# Minibinder substitutions against Toxin Doc

The target was Toxin Doc from Myxococcia.

Target sequence: MSDPLFLDVDDVLLIHEEQLATYGGAAGIRDIGLLESAVAMPRASAGGELAHEDLFAMAAAYAFHIAQNQPFVDGNKRTGLLAAIVFLDLNGISISDPAGGLYDAMIAVAERRLDKAALATQFRHLAAGFGGA

Starting binder: SLEEKLMEKIKEFLKEKGIEIPDNFEEMFKRFFKLFKKKYDVTNEESKDRFFYIVKSFFLYPNL

Predicted starting complex, target first:
Amino acid sequence: MSDPLFLDVDDVLLIHEEQLATYGGAAGIRDIGLLESAVAMPRASAGGELAHEDLFAMAAAYAFHIAQNQPFVDGNKRTGLLAAIVFLDLNGISISDPAGGLYDAMIAVAERRLDKAALATQFRHLAAGFGGA
Amino acid sequence: SLEEKLMEKIKEFLKEKGIEIPDNFEEMFKRFFKLFKKKYDVTNEESKDRFFYIVKSFFLYPNL
């Protein structure tokens, strides 16, 4: 039984560096502890049980906690979303967002209008619709 | 090598889309290619397509 392939802090730092190199923004880590906390959440457990029930919940944990913790000076929303997408793909799940709904979802997360469970539901929906119009 | 061929294919895709290749692109590519190979046989066409999609996702949300 294989465990999920999780991203670590260095993987997320590489994603962030790529996004700044491509689209600009102020460099820097505002708080490394907040980044470490966010990256630890997808594999978090209590009493020997994972806190996140499936890959979509784990992906949502990356996106949600990075965007809300704001560990970087810039690019927190984009880095969080990319970490979630990369995590899902590495674990065999591709999602398609032709309507651009994840853009609005991440803004809502950052503005504290969308919770982690709702974001996970949206990821599940987008995976179920993969390959469709 | 297979790695080099995949990297050039993605660079061609980015050029066709008018996307400038960032300075750290090769480092990012190599790290995620190494991570991907731990779980997938990269000689498989479906696996190559999945990896290509991963790298493309870095360019999907420019204004977020």

The structures and outcomes below all come from computation, and none was checked by experiment.

## R50Y/F58V/P62R

In the starting design, the first reference, binder R50 formed a salt bridge with target D89 and hydrogen bonds to G92 and S94. Binder F58 lay against target I15, E18, L82 and V86, and binder P62 against target Y23. Replacing all three gave a large predicted loss. The variant could not be placed reliably on the target, and the damage could not be traced to one substitution.

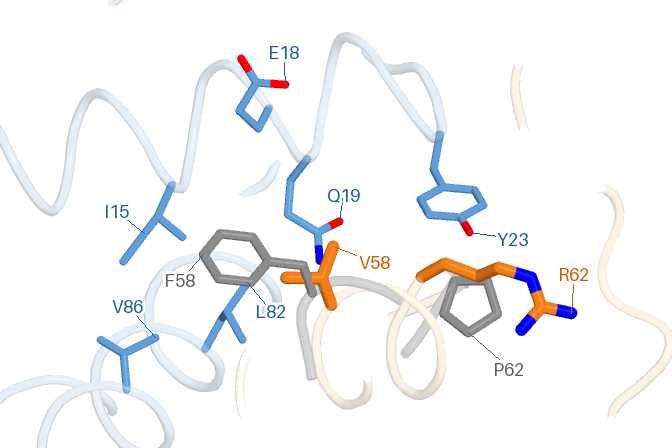
F58V and P62R near target I15, E18, Y23, L82 and V86, with old side chains gray, new ones orange and target residues blue. The close-ups each come from a single predicted structure, whose polar contacts are dashed; some don't hold up in repeat predictions, and the text doesn't count them.

## N24D

N24, in a binder loop, touched target E18 and hydrogen-bonded to the E17 backbone. With aspartate there, predicted binding was reduced. No dependable pose emerged, but aspartate lacks asparagine's donor group and was probably repelled by the two glutamates.

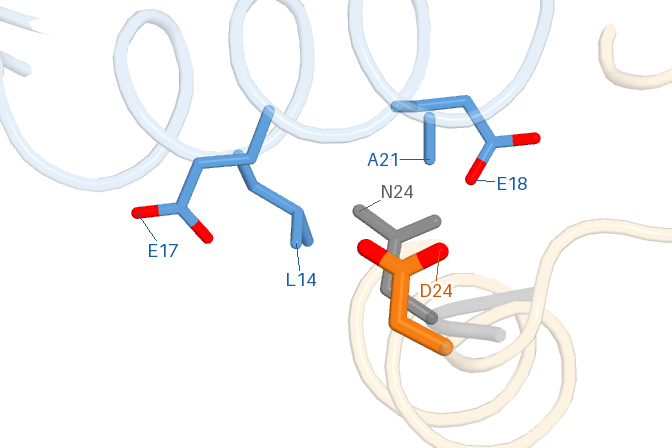
N24D near target E17 and E18, with the variant laid onto the earlier pose.

## I54H/P62L

I54, on binder helix 3, rested against target V86, D89 and L90, while binder P62 met target Y23. This pair was a much poorer predicted binder, with an uncertain binding mode. Polar histidine may have suited the largely hydrophobic patch badly, or the loop may have needed proline's rigidity.

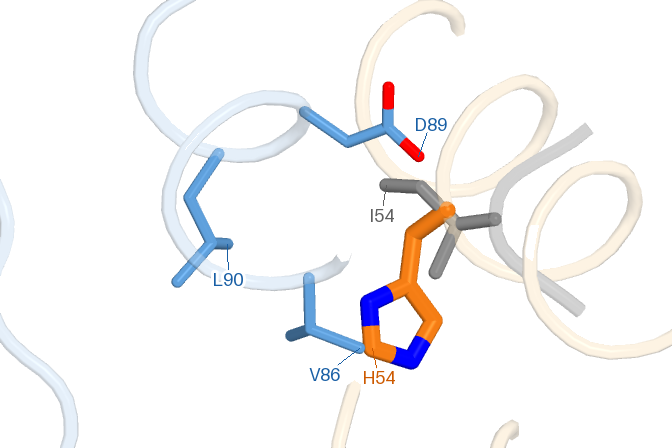
I54H beside target V86, D89 and L90.

## S57Q/L60Y

Both positions lay on binder helix 3, S57 grazing target L82, I85 and V86, and L60 grazing target Y23. Enlarging the two was expected to hurt. The variant's position was unresolved, so crowding was only a possible explanation.

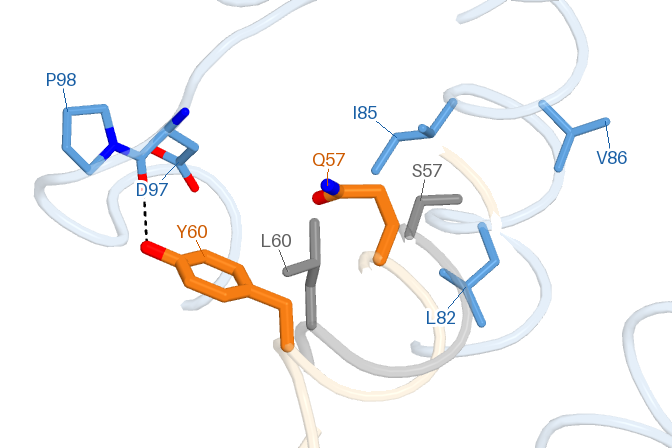
S57Q and L60Y near target L82, I85, V86, D97 and P98.

## F58L

Binder F58 touched target I15, E18, L82 and V86, and its backbone hydrogen-bonded to Q19. Leucine left predicted binding essentially unchanged, and the reference stayed. L58 kept only the L82 contact and the Q19 bond, while binder P62 gained a backbone bond to target R78. The aromatic ring was apparently dispensable.

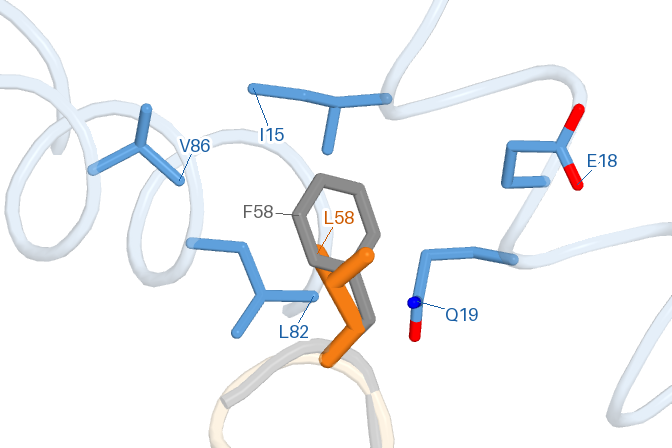
F58L among target I15, E18, Q19, L82 and V86.

## S57Y

Binder S57, in light contact with target L82, I85 and V86, became tyrosine. The result was a predicted loss. No trustworthy complex was obtained, but a second setback with a larger residue here suggested limited room against the target helix.

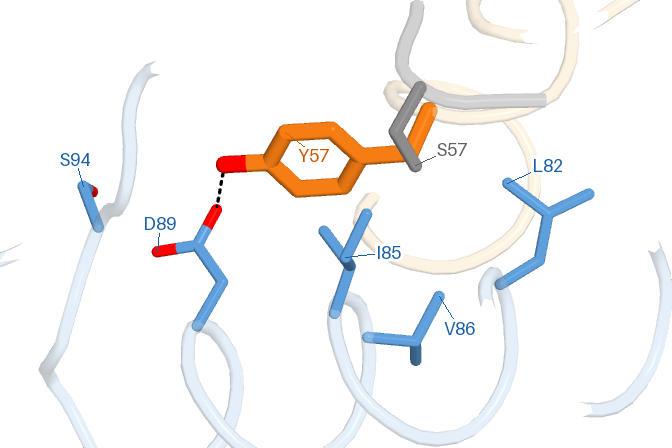
S57Y facing target L82, I85, V86 and D89.

## E27R

E27, on binder helix 2, leaned on target L14 and sat close to the like charge of E17. Reversing its charge gave a predicted gain, and this variant became the reference. R27 formed a salt bridge with target E18, and binder N24 gained hydrogen bonds to target E18 and T22. Exchanging repulsion for attraction probably outweighed the losses elsewhere, which included the bridge from binder R50 to target D89.

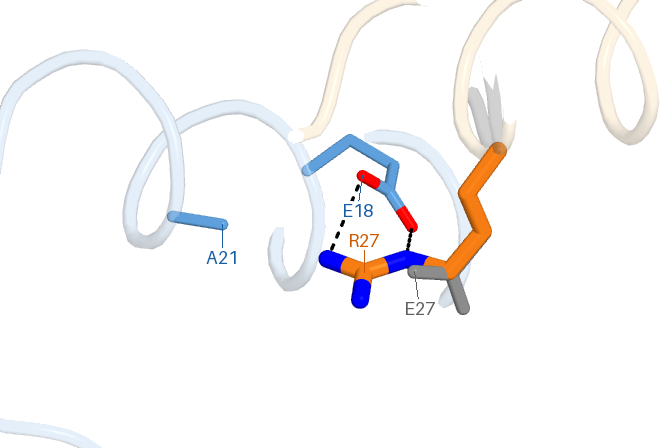
E27R near target E18 and A21, with the old binder laid onto the new pose.

## P62L

P62, in the binder's C-terminal loop, lay against target Y23. Leucine there reduced predicted binding sharply. Although L62 touched target T22 and Y23 and made a backbone bond to Y23, the binder shifted and its N24 lost the bonds to target E18. Proline may have held the loop in a useful shape, which would also fit the earlier losses involving P62R and P62L.

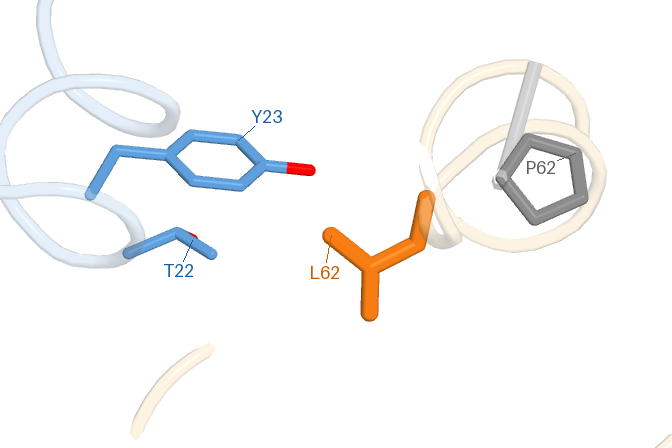
P62L beside target T22 and Y23, with the old binder laid onto the new pose.

## L35R

L35, on binder helix 2, contacted target D11. Arginine made no real difference to predicted binding and was not adopted. The binder moved, with R35 bridging to target E18 and binder K39 to target D10, while binder N24 lost its bonds to E18. These gains and losses seemed to cancel.

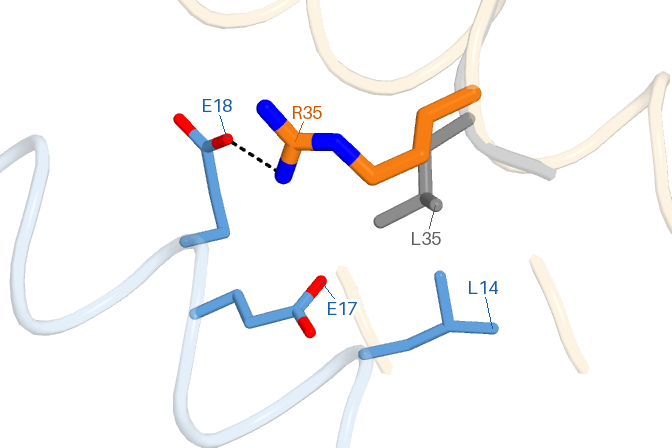
L35R near target L14, E17 and E18, with the old binder laid onto the new pose.

## I54Y/F59M

Binder I54 sat against target V86, D89 and L90, and binder F59 only brushed target T22 and Y23. Together the substitutions produced a large predicted loss. Y54 kept V86 but reached toward target D11 instead of D89 and L90, M59 remained marginal, and binder N24 lost its bonds to target E18. Tyrosine may have fitted isoleucine's site poorly, although neither substitution was tested alone.

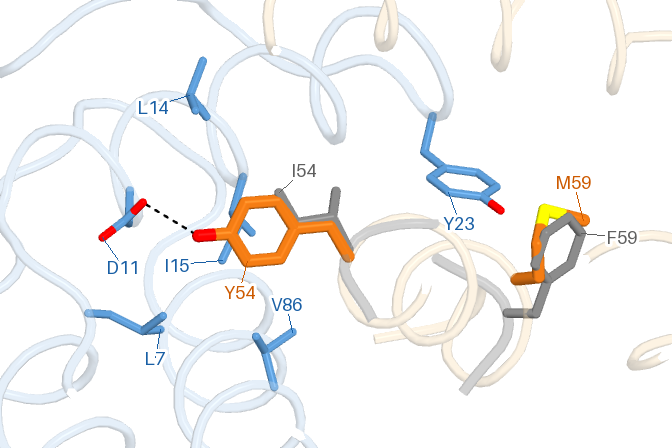
I54Y and F59M near target D11, Y23 and V86, with the old binder laid onto the new pose.

## K39Y/S57A

K39, on binder helix 2, lay against target L5 and L90, and binder S57 skimmed target L82 and I85. The variant was a better predicted binder and became the reference. Both new residues kept those partners, and binder L35 gained contact with target L14. An aromatic ring plausibly covered the two leucines better than lysine, while alanine offered a small, nonpolar helix former. Either or both could have been responsible.

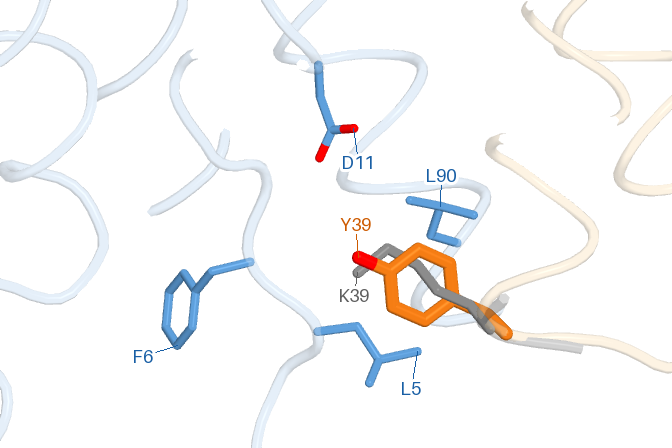
K39Y near target L5, F6, D11 and L90.

## Y40V/R50K/Y53N

Y40, in a binder loop, touched target L90 and hydrogen-bonded to its backbone. On binder helix 3, R50 contacted target D89 and Y53 contacted target S94. Predicted binding improved, and all three substitutions were carried forward. V40 made no persistent target contact, K50 stayed against D89, and N53 hydrogen-bonded to S94. A small polar residue may have suited that target loop, but the individual contributions were not separated.

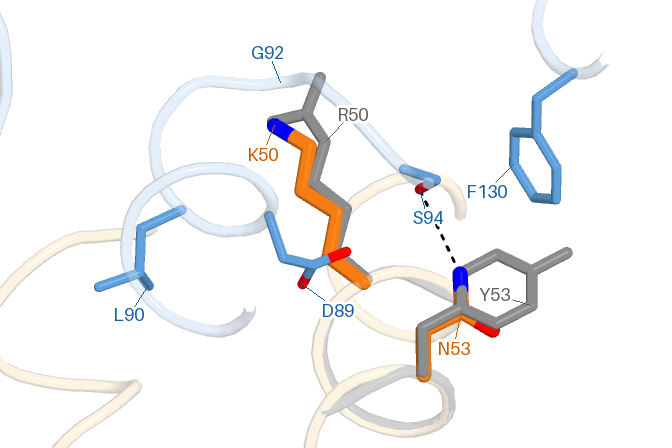
R50K and Y53N near target D89, G92 and S94.

## L35R

In the updated reference, binder L35 touched both D11 and L14 of the target. On this background, arginine was expected to hurt. R35 formed salt bridges with target D8 and D11, but binder K38 lost its bridge to D11 and binder Y39 its bond to the target F6 backbone. Arginine, neutral earlier, now seemed to displace useful interactions.

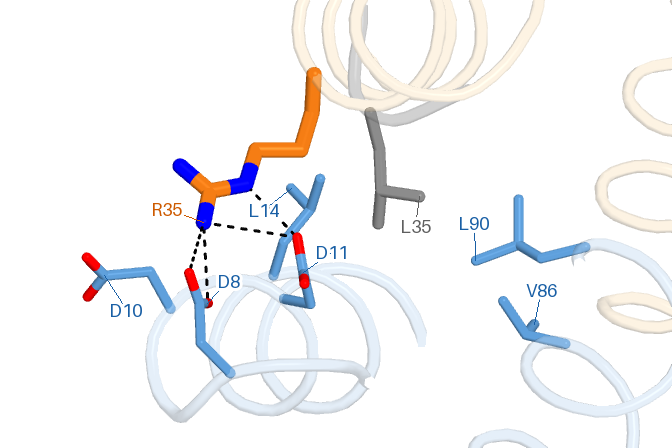
L35R among target D8, D10, D11 and L14.

## L35R/E46D/F59P

Binder L35 touched target D11 and L14, E46 on binder helix 3 had no lasting target contact, and binder F59 grazed target Y23. The combination was a far poorer predicted binder. R35 again bridged to target D8 and D11 as binder K38 lost its bridge, while D46 stayed off the target and P59 still grazed Y23. Aspartate and proline might have weakened the helix, but the contacts did not explain the size of the loss.

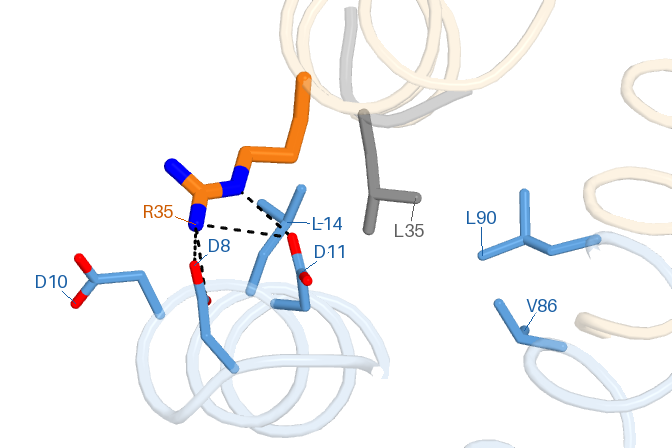
L35R, one of this variant's substitutions, near target D8, D11 and L14.

## M28V/L35R

On binder helix 2, M28 contacted target E18, and L35 target D11 and L14. Predicted binding fell. V28 kept its partner and R35 bridged to target D8 and D11, but binder N24 and Y39 lost hydrogen bonds to target E18 and F6, respectively. The outcome resembled L35R alone, leaving valine's effect unclear.

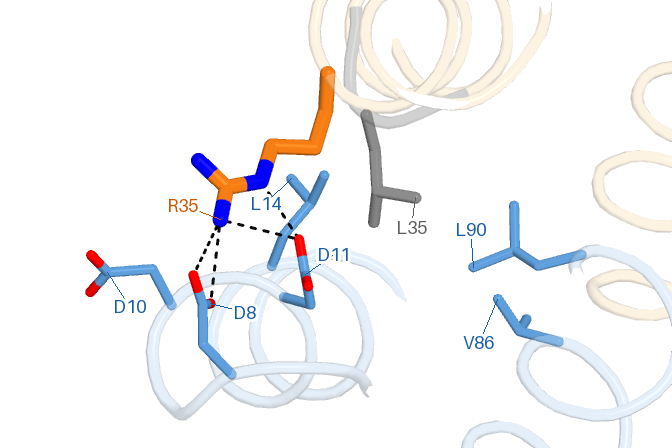
L35R, from the M28V/L35R variant, beside target D8, D11 and L14.

## L6I/L35R/V42P

L6 on binder helix 1 and V42 in a binder loop had no consistent target partners, whereas binder L35 met target D11 and L14. This set gave a predicted loss. I6 and P42 remained outside the interface, and R35 again paired with target D8 and D11 while binder K38 lost its bridge. Arginine was the likeliest cause, given its result alone on this reference.

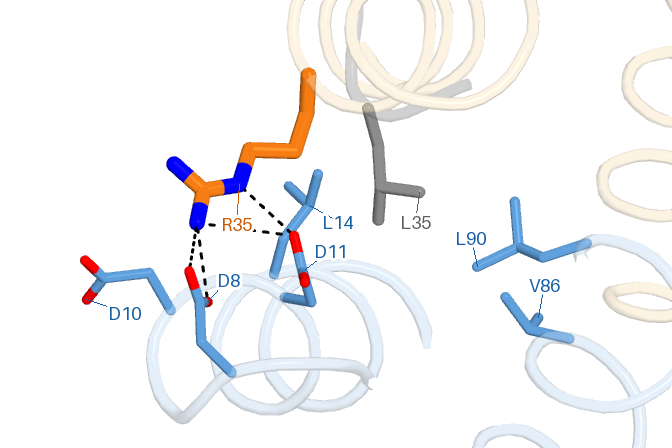
L35R, from the L6I/L35R/V42P variant, near target D8, D10, D11 and L14.

## E12K/F59P

E12, on binder helix 1, made no regular contact with the target, and binder F59 lightly touched target Y23. Predicted binding was about the same, so the reference was retained. K12 stayed off the target and P59 remained peripheral, which probably explained the tolerance. It also suggested that proline alone had not caused the large loss with L35R/E46D/F59P.

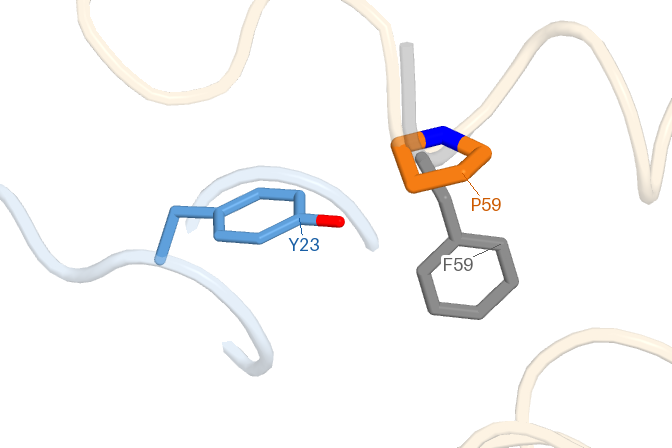
F59P next to target Y23.

## F58W

Binder F58 now lay against target E18, Q19 and T22, with a backbone bond to Q19. The tryptophan variant was a poorer predicted binder and was not kept. W58 added contacts with target I15 and L82 and a hydrogen bond to T22. These did not account for the loss, though the larger ring may have been a strained fit.

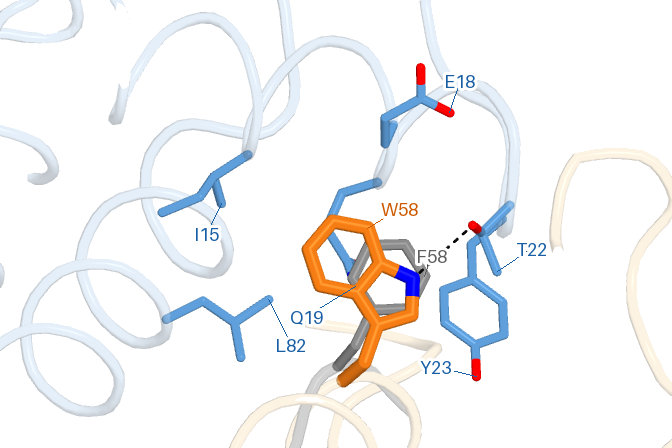
F58W among target I15, E18, Q19, T22 and L82.

## Final design

The best design combined E27R, K39Y, Y40V, R50K, Y53N and S57A. It was a much better predicted binder than the starting design, with a confidently modelled interface.

Final sequence: SLEEKLMEKIKEFLKEKGIEIPDNFERMFKRFFKLFKKYVDVTNEESKDKFFNIVKAFFLYPNL

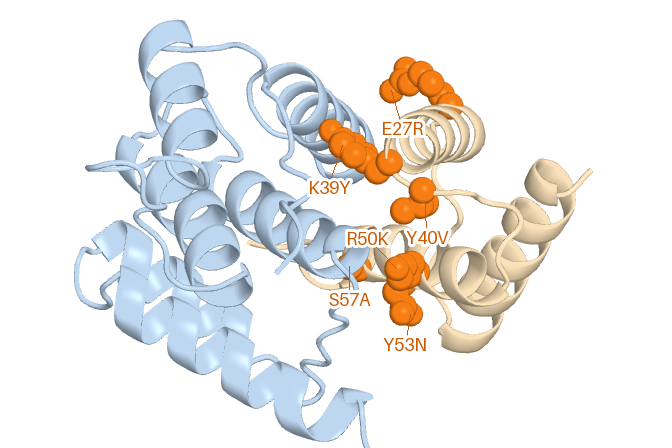
The final complex, with the target pale blue, the binder pale orange and the side chains that differ from the start as orange spheres.

## What the target wants from a binder

The predictions favored positive and hydrogen-bonding side chains along the target's acidic stretch. Binder R27 and R31 paired with target E18, R31 also with E17, and binder K38 with target D8 and D11. Binder N24 hydrogen-bonded to target E18 and T22. Acidic residues at binder positions 24 and 27 were disfavored. Extra positive charge did not always help, however: leucine was preferred to arginine at binder position 35 in the final background.

The target's nonpolar surface was best served by hydrophobic residues of suitable size. Binder F32 and L35 covered target L14, and binder F36, Y39 and I54 met target L90, with Y39 also bonding to target F6 and D11. The predictions favored a small residue at binder position 57, facing target I85, and phenylalanine at 58, where leucine was tolerated in the starting design but tryptophan later hurt. Histidine and tyrosine at binder position 54 looked unfavorable, though both were tried only in combinations.

At the edge, binder K50 lay against target D89 and binder N53 bonded to target S94. In the binder's tail, Y61 and L64 covered target L81 and Y103, and the predictions favored keeping P62 against target Y23, since every variant that replaced it showed a large predicted loss.